The surface our binder covers is built mostly from helices, with exposed leucines, a scattering of charged and polar side chains, and a loop leading into a short strand. It belongs to the ribonuclease VapC from Micrococcales.

Here is the target: MTLVVDASAIAELLLGTQRGRRVAQAVSQEDLVAPQHLTVEVVSVLRGWYLGGHITDQEARQALQEFTLLGVRELPGVDLLDAVWDLRNNVSVYDAMYVALARELECRLLSLDARLIKAVPGTVIAP

And here is our starting minibinder, which presents three strands and a helix: MSAAERAREAYEGLVRAGYQVIQIAVGDDAPPDEAELSILVRDSRGKLINFVFDIPVESEEERRAVIEERDRLREEARRANQ

Folding the sequences together gives this model.
Amino acid sequence: MTLVVDASAIAELLLGTQRGRRVAQAVSQEDLVAPQHLTVEVVSVLRGWYLGGHITDQEARQALQEFTLLGVRELPGVDLLDAVWDLRNNVSVYDAMYVALARELECRLLSLDARLIKAVPGTVIAP
Amino acid sequence: MSAAERAREAYEGLVRAGYQVIQIAVGDDAPPDEAELSILVRDSRGKLINFVFDIPVESEEERRAVIEERDRLREEARRANQ
Repeated sequence: MTLVVDASAIAELLLGTQRGRRVAQAVSQEDLVAPQHLTVEVVSVLRGWYLGGHITDQEARQALQEFTLLGVRELPGVDLLDAVWDLRNNVSVYDAMYVALARELECRLLSLDARLIKAVPGTVIAP
Repeated sequence: MSAAERAREAYEGLVRAGYQVIQIAVGDDAPPDEAELSILVRDSRGKLINFVFDIPVESEEERRAVIEERDRLREEARRANQ
């Protein structure tokens, strides 16, 4: 089945945290999709962990290779702009793109962001 | 068989079965007598599959040996995927 994934879920998966292992189980046998900005967000999260001293350069490079192997299909959002705009008072534009994509594909968005899960219940699920 | 050898056997078994290993993780949040080994793979159809192996451990030294073996296997997988 199809599952939209965001950077919070993917980054923790790549780092092998407790929540990341729950993500790994949740993505098992799913076809992963995301908006085109997923890649930039994942790299940004890893950079933050590196600068904070939580991972080494080698660990970050390993995670980046693993990310490319996950095969997340990144889709353009130009046809989702009305749906994104409709969410402007609920979530950030970056998060709205994920939600709008999940609604367009009639599937769920897997996230570890508690605020996003609470903001859009039913569409956004935790692992 | 040692805990580290069980981790290597799990990895090698999946490789022999034709899976491409993408990511390997060990949890430190499992019960104190286990190491939870999680191996995310891609099958021949391109599907992601996550396998979980609960490896008995008798001590923190043995748990660290599993983690060290995971690091070696992760590097092996990285080289295999280049």

Every structure and every change in binding we discuss is computed by a model, with nothing measured. Substitutions are always in the binder, and each variant is compared with the baseline, the best design so far.

We begin with p.Leu40Lys and p.Arg78Lys. Leu40, on the second strand, rests against target Leu13, while helical Arg78 touches target Gln62 and hydrogen-bonds to Gln65 through backbone. Once these are introduced, the binder becomes a far weaker binder in the prediction. The model cannot place it reliably, perhaps because a charge now faces a greasy surface.

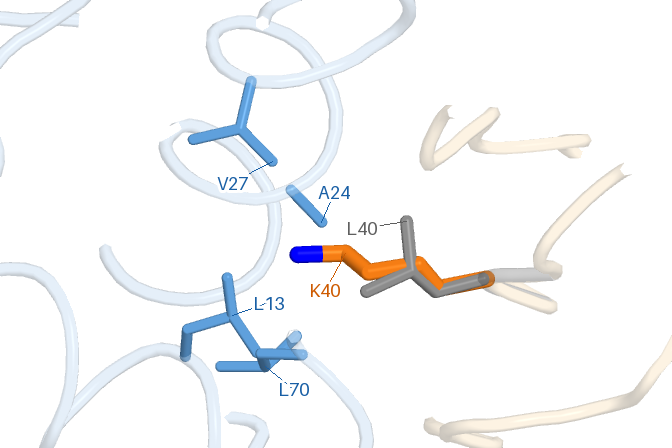
The p.Leu40Lys variant is overlaid on the baseline pose near target Leu13, Ala24, Val27 and Leu70, with the old side chain gray, the new one orange and target residues blue. In every panel, a dashed line is a polar contact in that particular model; the description keeps to bonds found in a majority of the models.

Now take p.Gln23Arg and p.Ser38Gly. Gln23, on the first strand, hydrogen-bonds to the target backbone at Leu13 and Leu14 and touches Glu66; Ser38 meets target Arg21. With both in place, the modelled binder appears to underperform the baseline. Arg23 forms a salt bridge with target Glu66 but gives up the Leu13 bond, and Gly38 loses contact. Glycine's flexibility may also unsettle the strand.

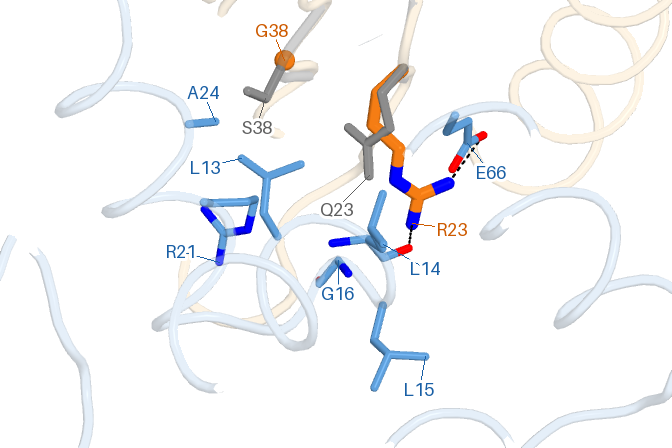
Here are p.Gln23Arg and p.Ser38Gly with target Leu13, Leu14, Arg21 and Glu66.

Consider p.Val26Glu and p.Gly27Trp, where the first strand becomes a loop and both residues only graze target Arg21. With this pair, the predicted hold on the target loosens sharply. Glu26 finds no partner, and Trp27 spreads over the target from Gly16 to Arg21. Binder Ala25 and Ser38 lose Arg21, so the big ring may be displacing its neighbours.

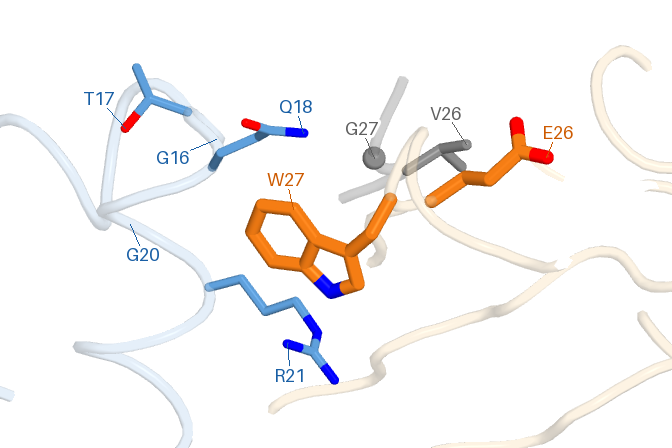
We see p.Gly27Trp and p.Val26Glu beside target Gly16, Thr17, Gln18, Gly20 and Arg21.

Next come p.Ser38Arg and p.Leu48His. Ser38 lies against target Arg21; Leu48, on the third strand, shares a backbone hydrogen bond with target Gln29 and touches Leu32. Once these go in, predicted binding becomes far weaker. No dependable arrangement emerges. Arginine facing arginine could be responsible, as could a polar ring facing leucine.

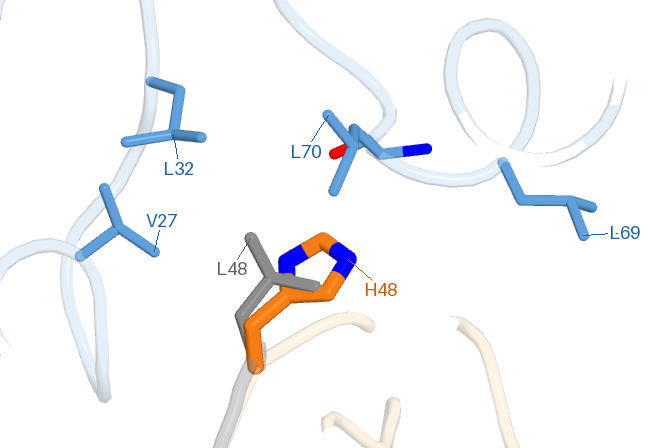
The p.Leu48His variant is overlaid on the baseline pose near target Val27, Leu32, Leu69 and Leu70.

We turn to p.Asp29Thr and p.Leu40Met. Loop residue Asp29 hydrogen-bonds to target Gln18 and pairs with Arg21, while Leu40 meets target Leu13. With these in place, the binder is predicted to fall short of the baseline. Thr29 disengages, and Met40 touches target Ala24 instead of Leu13. The missing salt bridge is a plausible cost, though the two effects cannot be separated.

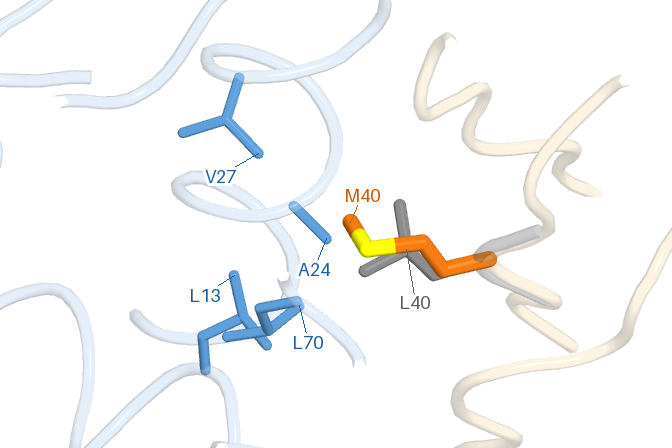
This is p.Leu40Met among target Leu13, Ala24, Val27 and Leu70.

Now for p.Gln23Val and p.Arg42Ala. Gln23 bonds to the target backbone at Leu13 and Leu14, and Arg42, on the second strand, does likewise at Leu69 and Leu70. With these substitutions, the computed hold tightens, and we carry both forward. Val23 nestles against target Leu14, Ala42 makes no lasting contact, and binder Lys47 gains a bond to the backbone of target Gln29. Perhaps those long polar side chains cost more to immobilize and strip of water than their bonds repay.

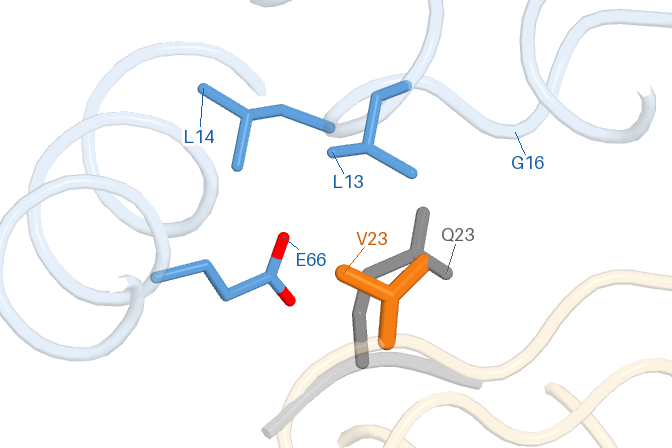
Here p.Gln23Val appears with target Leu13, Leu14, Gly16 and Glu66.

In p.Glu34Ile we change a second-strand residue with no steady partner on the target. Once it is introduced, the binder is predicted to be neither tighter nor weaker. Ile34 is just as detached, which probably explains the indifference, and the baseline stays.

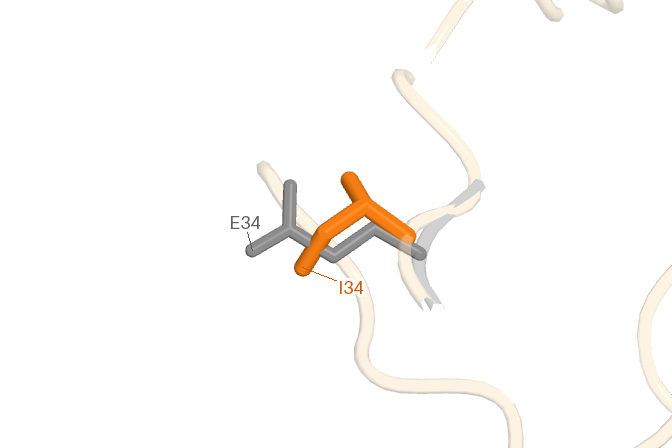
This view shows p.Glu34Ile, with no target residue near enough to draw.

Take p.Leu40Phe with p.Arg78Lys, again changing the residues that face target Leu13 and target Gln62 and Gln65. With these in place, the modelled binder appears to match the baseline, so neither is kept. Phe40 covers target Leu13, Ala24 and Val27, while Lys78 retains only Gln62. Since Lys78 is tolerated here, suspicion for our first result falls on Lys40, although the baseline has changed.

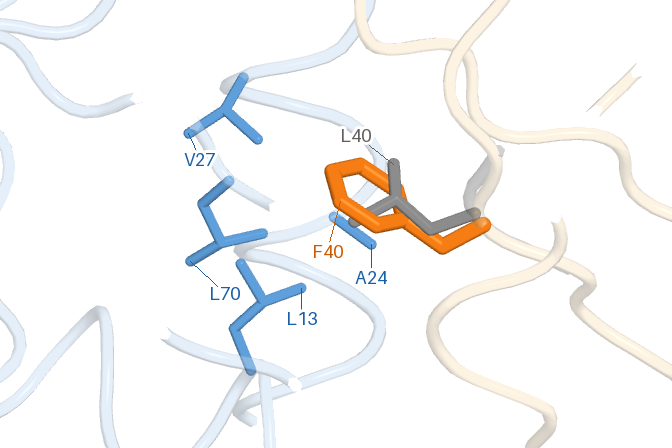
We see p.Leu40Phe beside target Leu13, Ala24, Val27 and Leu70.

Next are p.Ile22Phe and p.Leu48Tyr. Ile22, on the first strand, lies against target Glu66 and Leu69, and Leu48 now touches target Leu70 as well as Leu32. With this pair, the predicted hold loosens greatly. The model settles on no convincing complex; either ring may be too bulky.

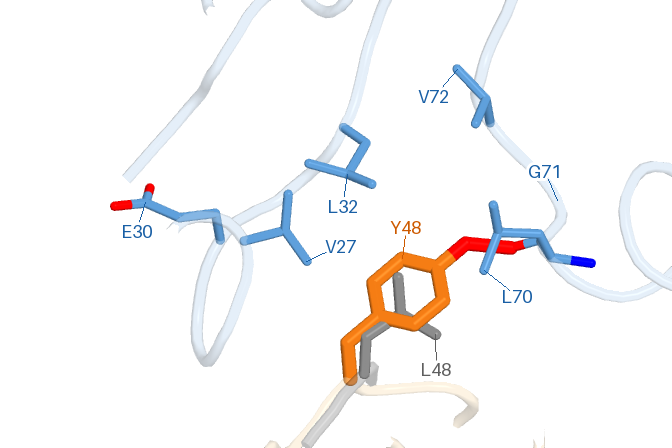
Here is p.Leu48Tyr with target Val27, Leu32, Leu70 and Val72.

With p.Leu48Trp we change that same leucine alone, between target Leu32 and Leu70. Once it is introduced, the binder becomes much weaker in the model. Yet Trp48 keeps those partners, reaches target Val27 and Val72, and bonds to the Leu70 backbone, while binder Asn50 loses its bond to target Gln25. The contacts hardly explain the drop, but a large ring may strain the fit.

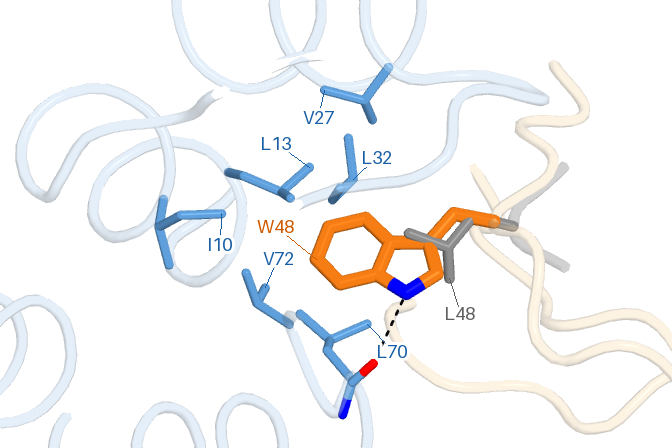
This shows p.Leu48Trp among target Ile10, Leu13, Val27, Leu32, Leu70 and Val72.

Consider p.Asp29Glu and p.Asn50Pro. Asp29 engages target Gln18 and Arg21; Asn50, on the third strand, touches target Ala24 and hydrogen-bonds to Gln25 and Ser28. With both in place, predicted binding falls far below the baseline. Glu29 touches Gln18 without the salt bridge, and Pro50 keeps contact but no hydrogen bonds. Proline lacks a backbone NH and may distort the strand, where Lys47 and Leu48 also lose contacts.

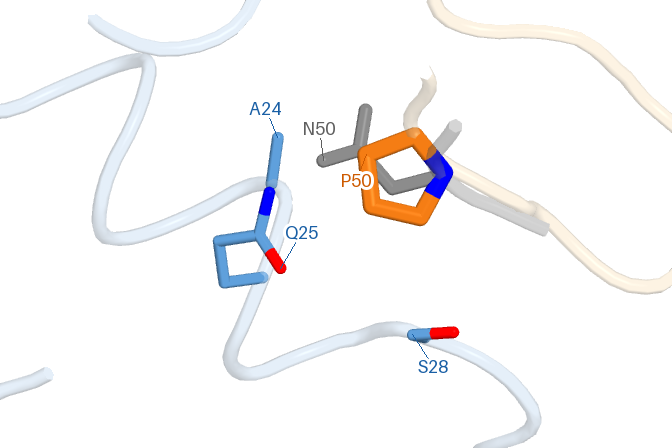
Here p.Asn50Pro sits beside target Ala24, Gln25 and Ser28.

Now p.Val23Lys accompanies p.Asp29Glu, replacing the valine against target Leu14 and the aspartate at target Gln18 and Arg21. With these, the computed hold loosens severely. No trustworthy placement is found. Lysine may be awkward beside leucine, but Glu29 is also present in the previous variant and could share the blame.

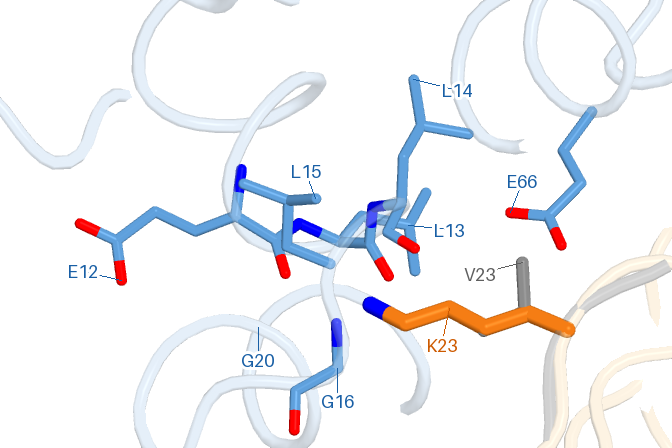
The p.Val23Lys variant is overlaid on the baseline pose near target Leu13, Leu14, Gly16 and Glu66.

In p.Val26Ile we enlarge a residue that just brushes target Arg21. Once it is introduced, predicted binding becomes neither tighter nor weaker. Ile26 only skims target Gly16 and Arg21, so the extra carbon probably buries little, and we keep valine.

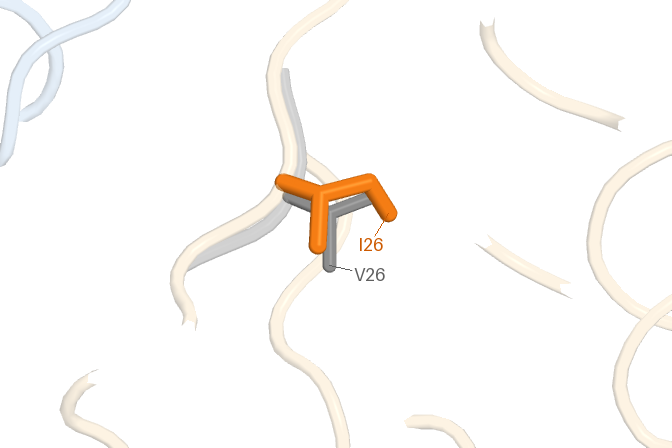
This view shows p.Val26Ile, with no target residue close enough to include.

We come to p.Val41Thr and p.Arg78Asn. Val41, on the second strand, has no regular target contact, while Arg78 meets target Gln62 and Gln65. With these in place, the modelled binder appears to outbind the baseline, and both are kept. Thr41 stays out of contact; Asn78 touches both glutamines, preserves the backbone bond and adds a hydrogen bond to target Glu66. A short amide may suit this polar patch, though Thr41 could contribute through the fold.

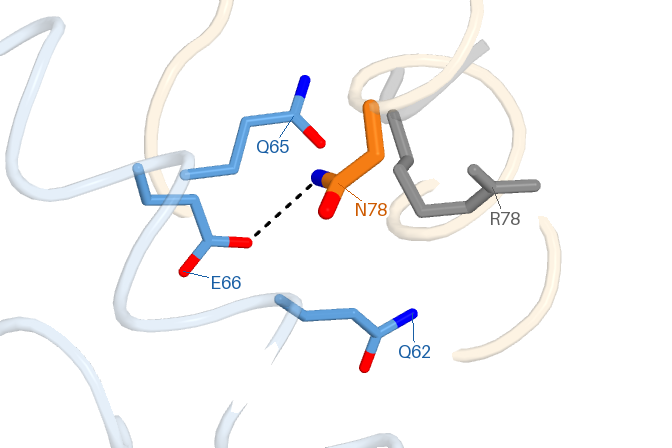
Here is p.Arg78Asn with target Gln62, Gln65 and Glu66.

Next, p.Ala25Tyr replaces a small first-strand residue against target Gly16 and Arg21. With it, the predicted hold tightens, giving us a new baseline. Tyr25 covers target Gly16, Gly20, Arg21 and Ala24 and hydrogen-bonds to the Leu13 backbone. Binder Val26 gains a backbone bond to target Gln18 as Asp29 releases it. The target's glycines and alanine probably leave room for a ring whose hydroxyl can reach the main chain.

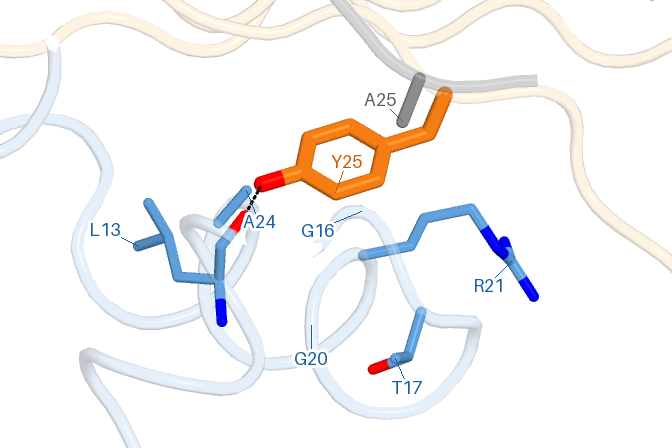
We see p.Ala25Tyr with target Leu13, Gly16, Gly20, Arg21 and Ala24.

Take p.Ile22Arg and p.Gly27Ser. Ile22 now lies across target Glu66, Leu69 and Leu70, and Gly27 grazes target Gln18 and Arg21. Once these are introduced, the binder becomes far weaker by prediction. Arg22 retains only Leu69, bonding to its backbone; Ser27 bonds to Arg21, and binder Val26 loses target Gln18. Poorer hydrophobic packing is a likely cause, or the loop may need glycine's flexibility.

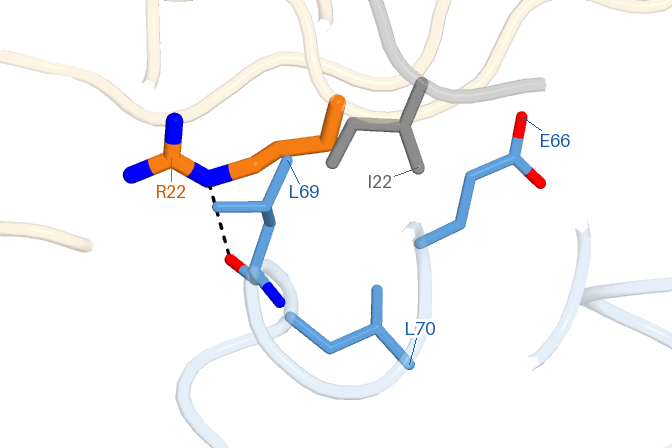
This is p.Ile22Arg beside target Glu66, Leu69 and Leu70.

Now p.Val23Asn changes a valine that, in this baseline, only lightly meets target Leu13 and Glu66. With it in place, the binder is expected to match the baseline, which stays. Asn23 bonds to the target backbone at Leu13 and Leu14, but binder Arg74 loses its salt bridge to target Glu66. Gains and losses may cancel, and compactness may matter more here than polarity.

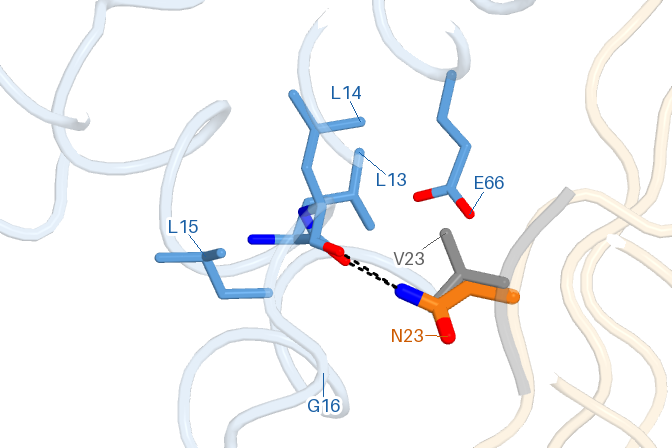
Here p.Val23Asn appears with target Leu13, Leu14, Gly16 and Glu66.

Consider p.Lys47Asp and p.Arg74Tyr. Third-strand Lys47 pairs with target Asp31 and bonds to the Gln29 backbone; helical Arg74 pairs with target Glu66 and bonds to the Leu14 backbone. With these, the modelled hold loosens markedly. Asp47 puts a negative charge beside Asp31, and Tyr74 offers Glu66 a neutral hydrogen bond. Repulsion and the lost salt bridges probably both contribute.

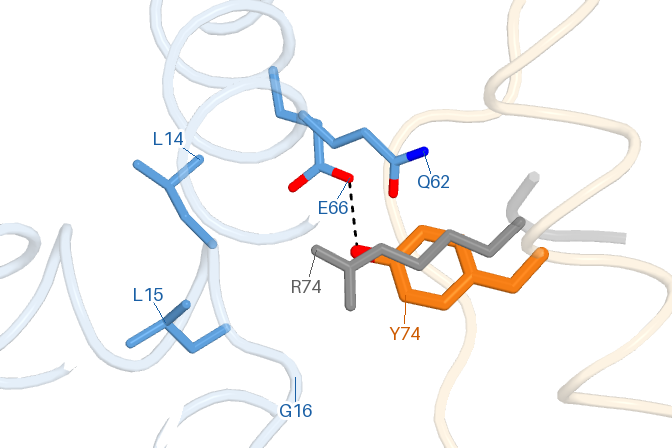
We see p.Arg74Tyr with target Leu14, Gly16, Gln62 and Glu66.

We turn to p.Leu48His and p.Asn78Gln. Leu48 sits against target Leu32 and Leu70, and Asn78 engages target Gln62 and Gln65. Once both are introduced, predicted binding becomes far weaker. His48 keeps its neighbours and bonds to the Leu70 backbone, while Gln78 bonds to Gln62 but loses Gln65. Every variant with a ring at position 48 fares badly, which suggests a preference for leucine, though Gln78 may contribute.

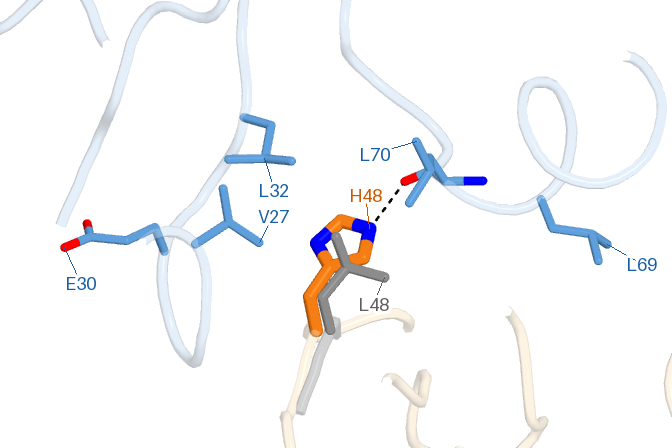
This shows p.Leu48His among target Val27, Leu32, Leu69 and Leu70.

Our best design therefore carries p.Gln23Val, p.Arg42Ala, p.Val41Thr, p.Arg78Asn and p.Ala25Tyr. It is predicted to bind far better than the start, with a confidently modelled interface.

Here is its sequence: MSAAERAREAYEGLVRAGYQVIVIYVGDDAPPDEAELSILTADSRGKLINFVFDIPVESEEERRAVIEERDRLREEANRANQ

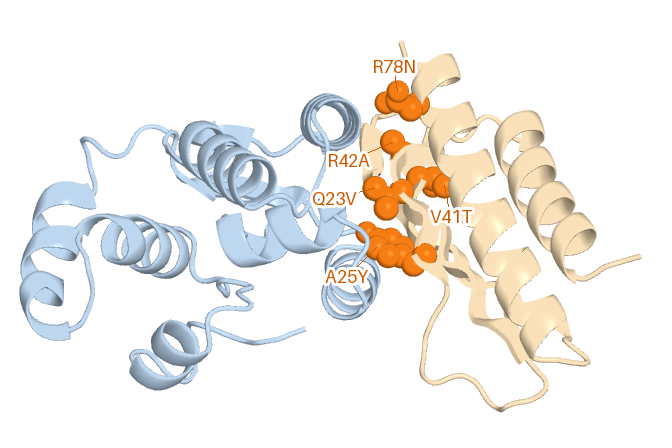
The whole final complex shows the target in pale blue and the binder in pale orange, with side chains that differ from the start as orange spheres.

So what does this target want? The predictions favor tyrosine at binder position 25, over the target's glycines, the one improvement we can assign to a single substitution. They favor hydrophobic side chains against the target's leucines: isoleucine at 22, leucine or phenylalanine at 40, and leucine at 48, whose backbone pairs with target Gln29. Position 23 accepts compact valine or asparagine, and alanine suffices at 42.

Around that core, the favored design matches charges: binder Asp29 and Glu36 with target Arg21, binder Lys47 with target Asp31, and binder Arg74 with target Glu66. Asparagines at 50 and 78 meet the target's glutamines.

The predictions argue against rings at 48, positive charges at 22, 23, 38 or 40, an acid at 47, proline at 50, and replacing Gly27 or Asp29, though most of that evidence comes from paired substitutions. Above all, they favor side chains that fit, since extra contacts alone do not promise tighter predicted binding.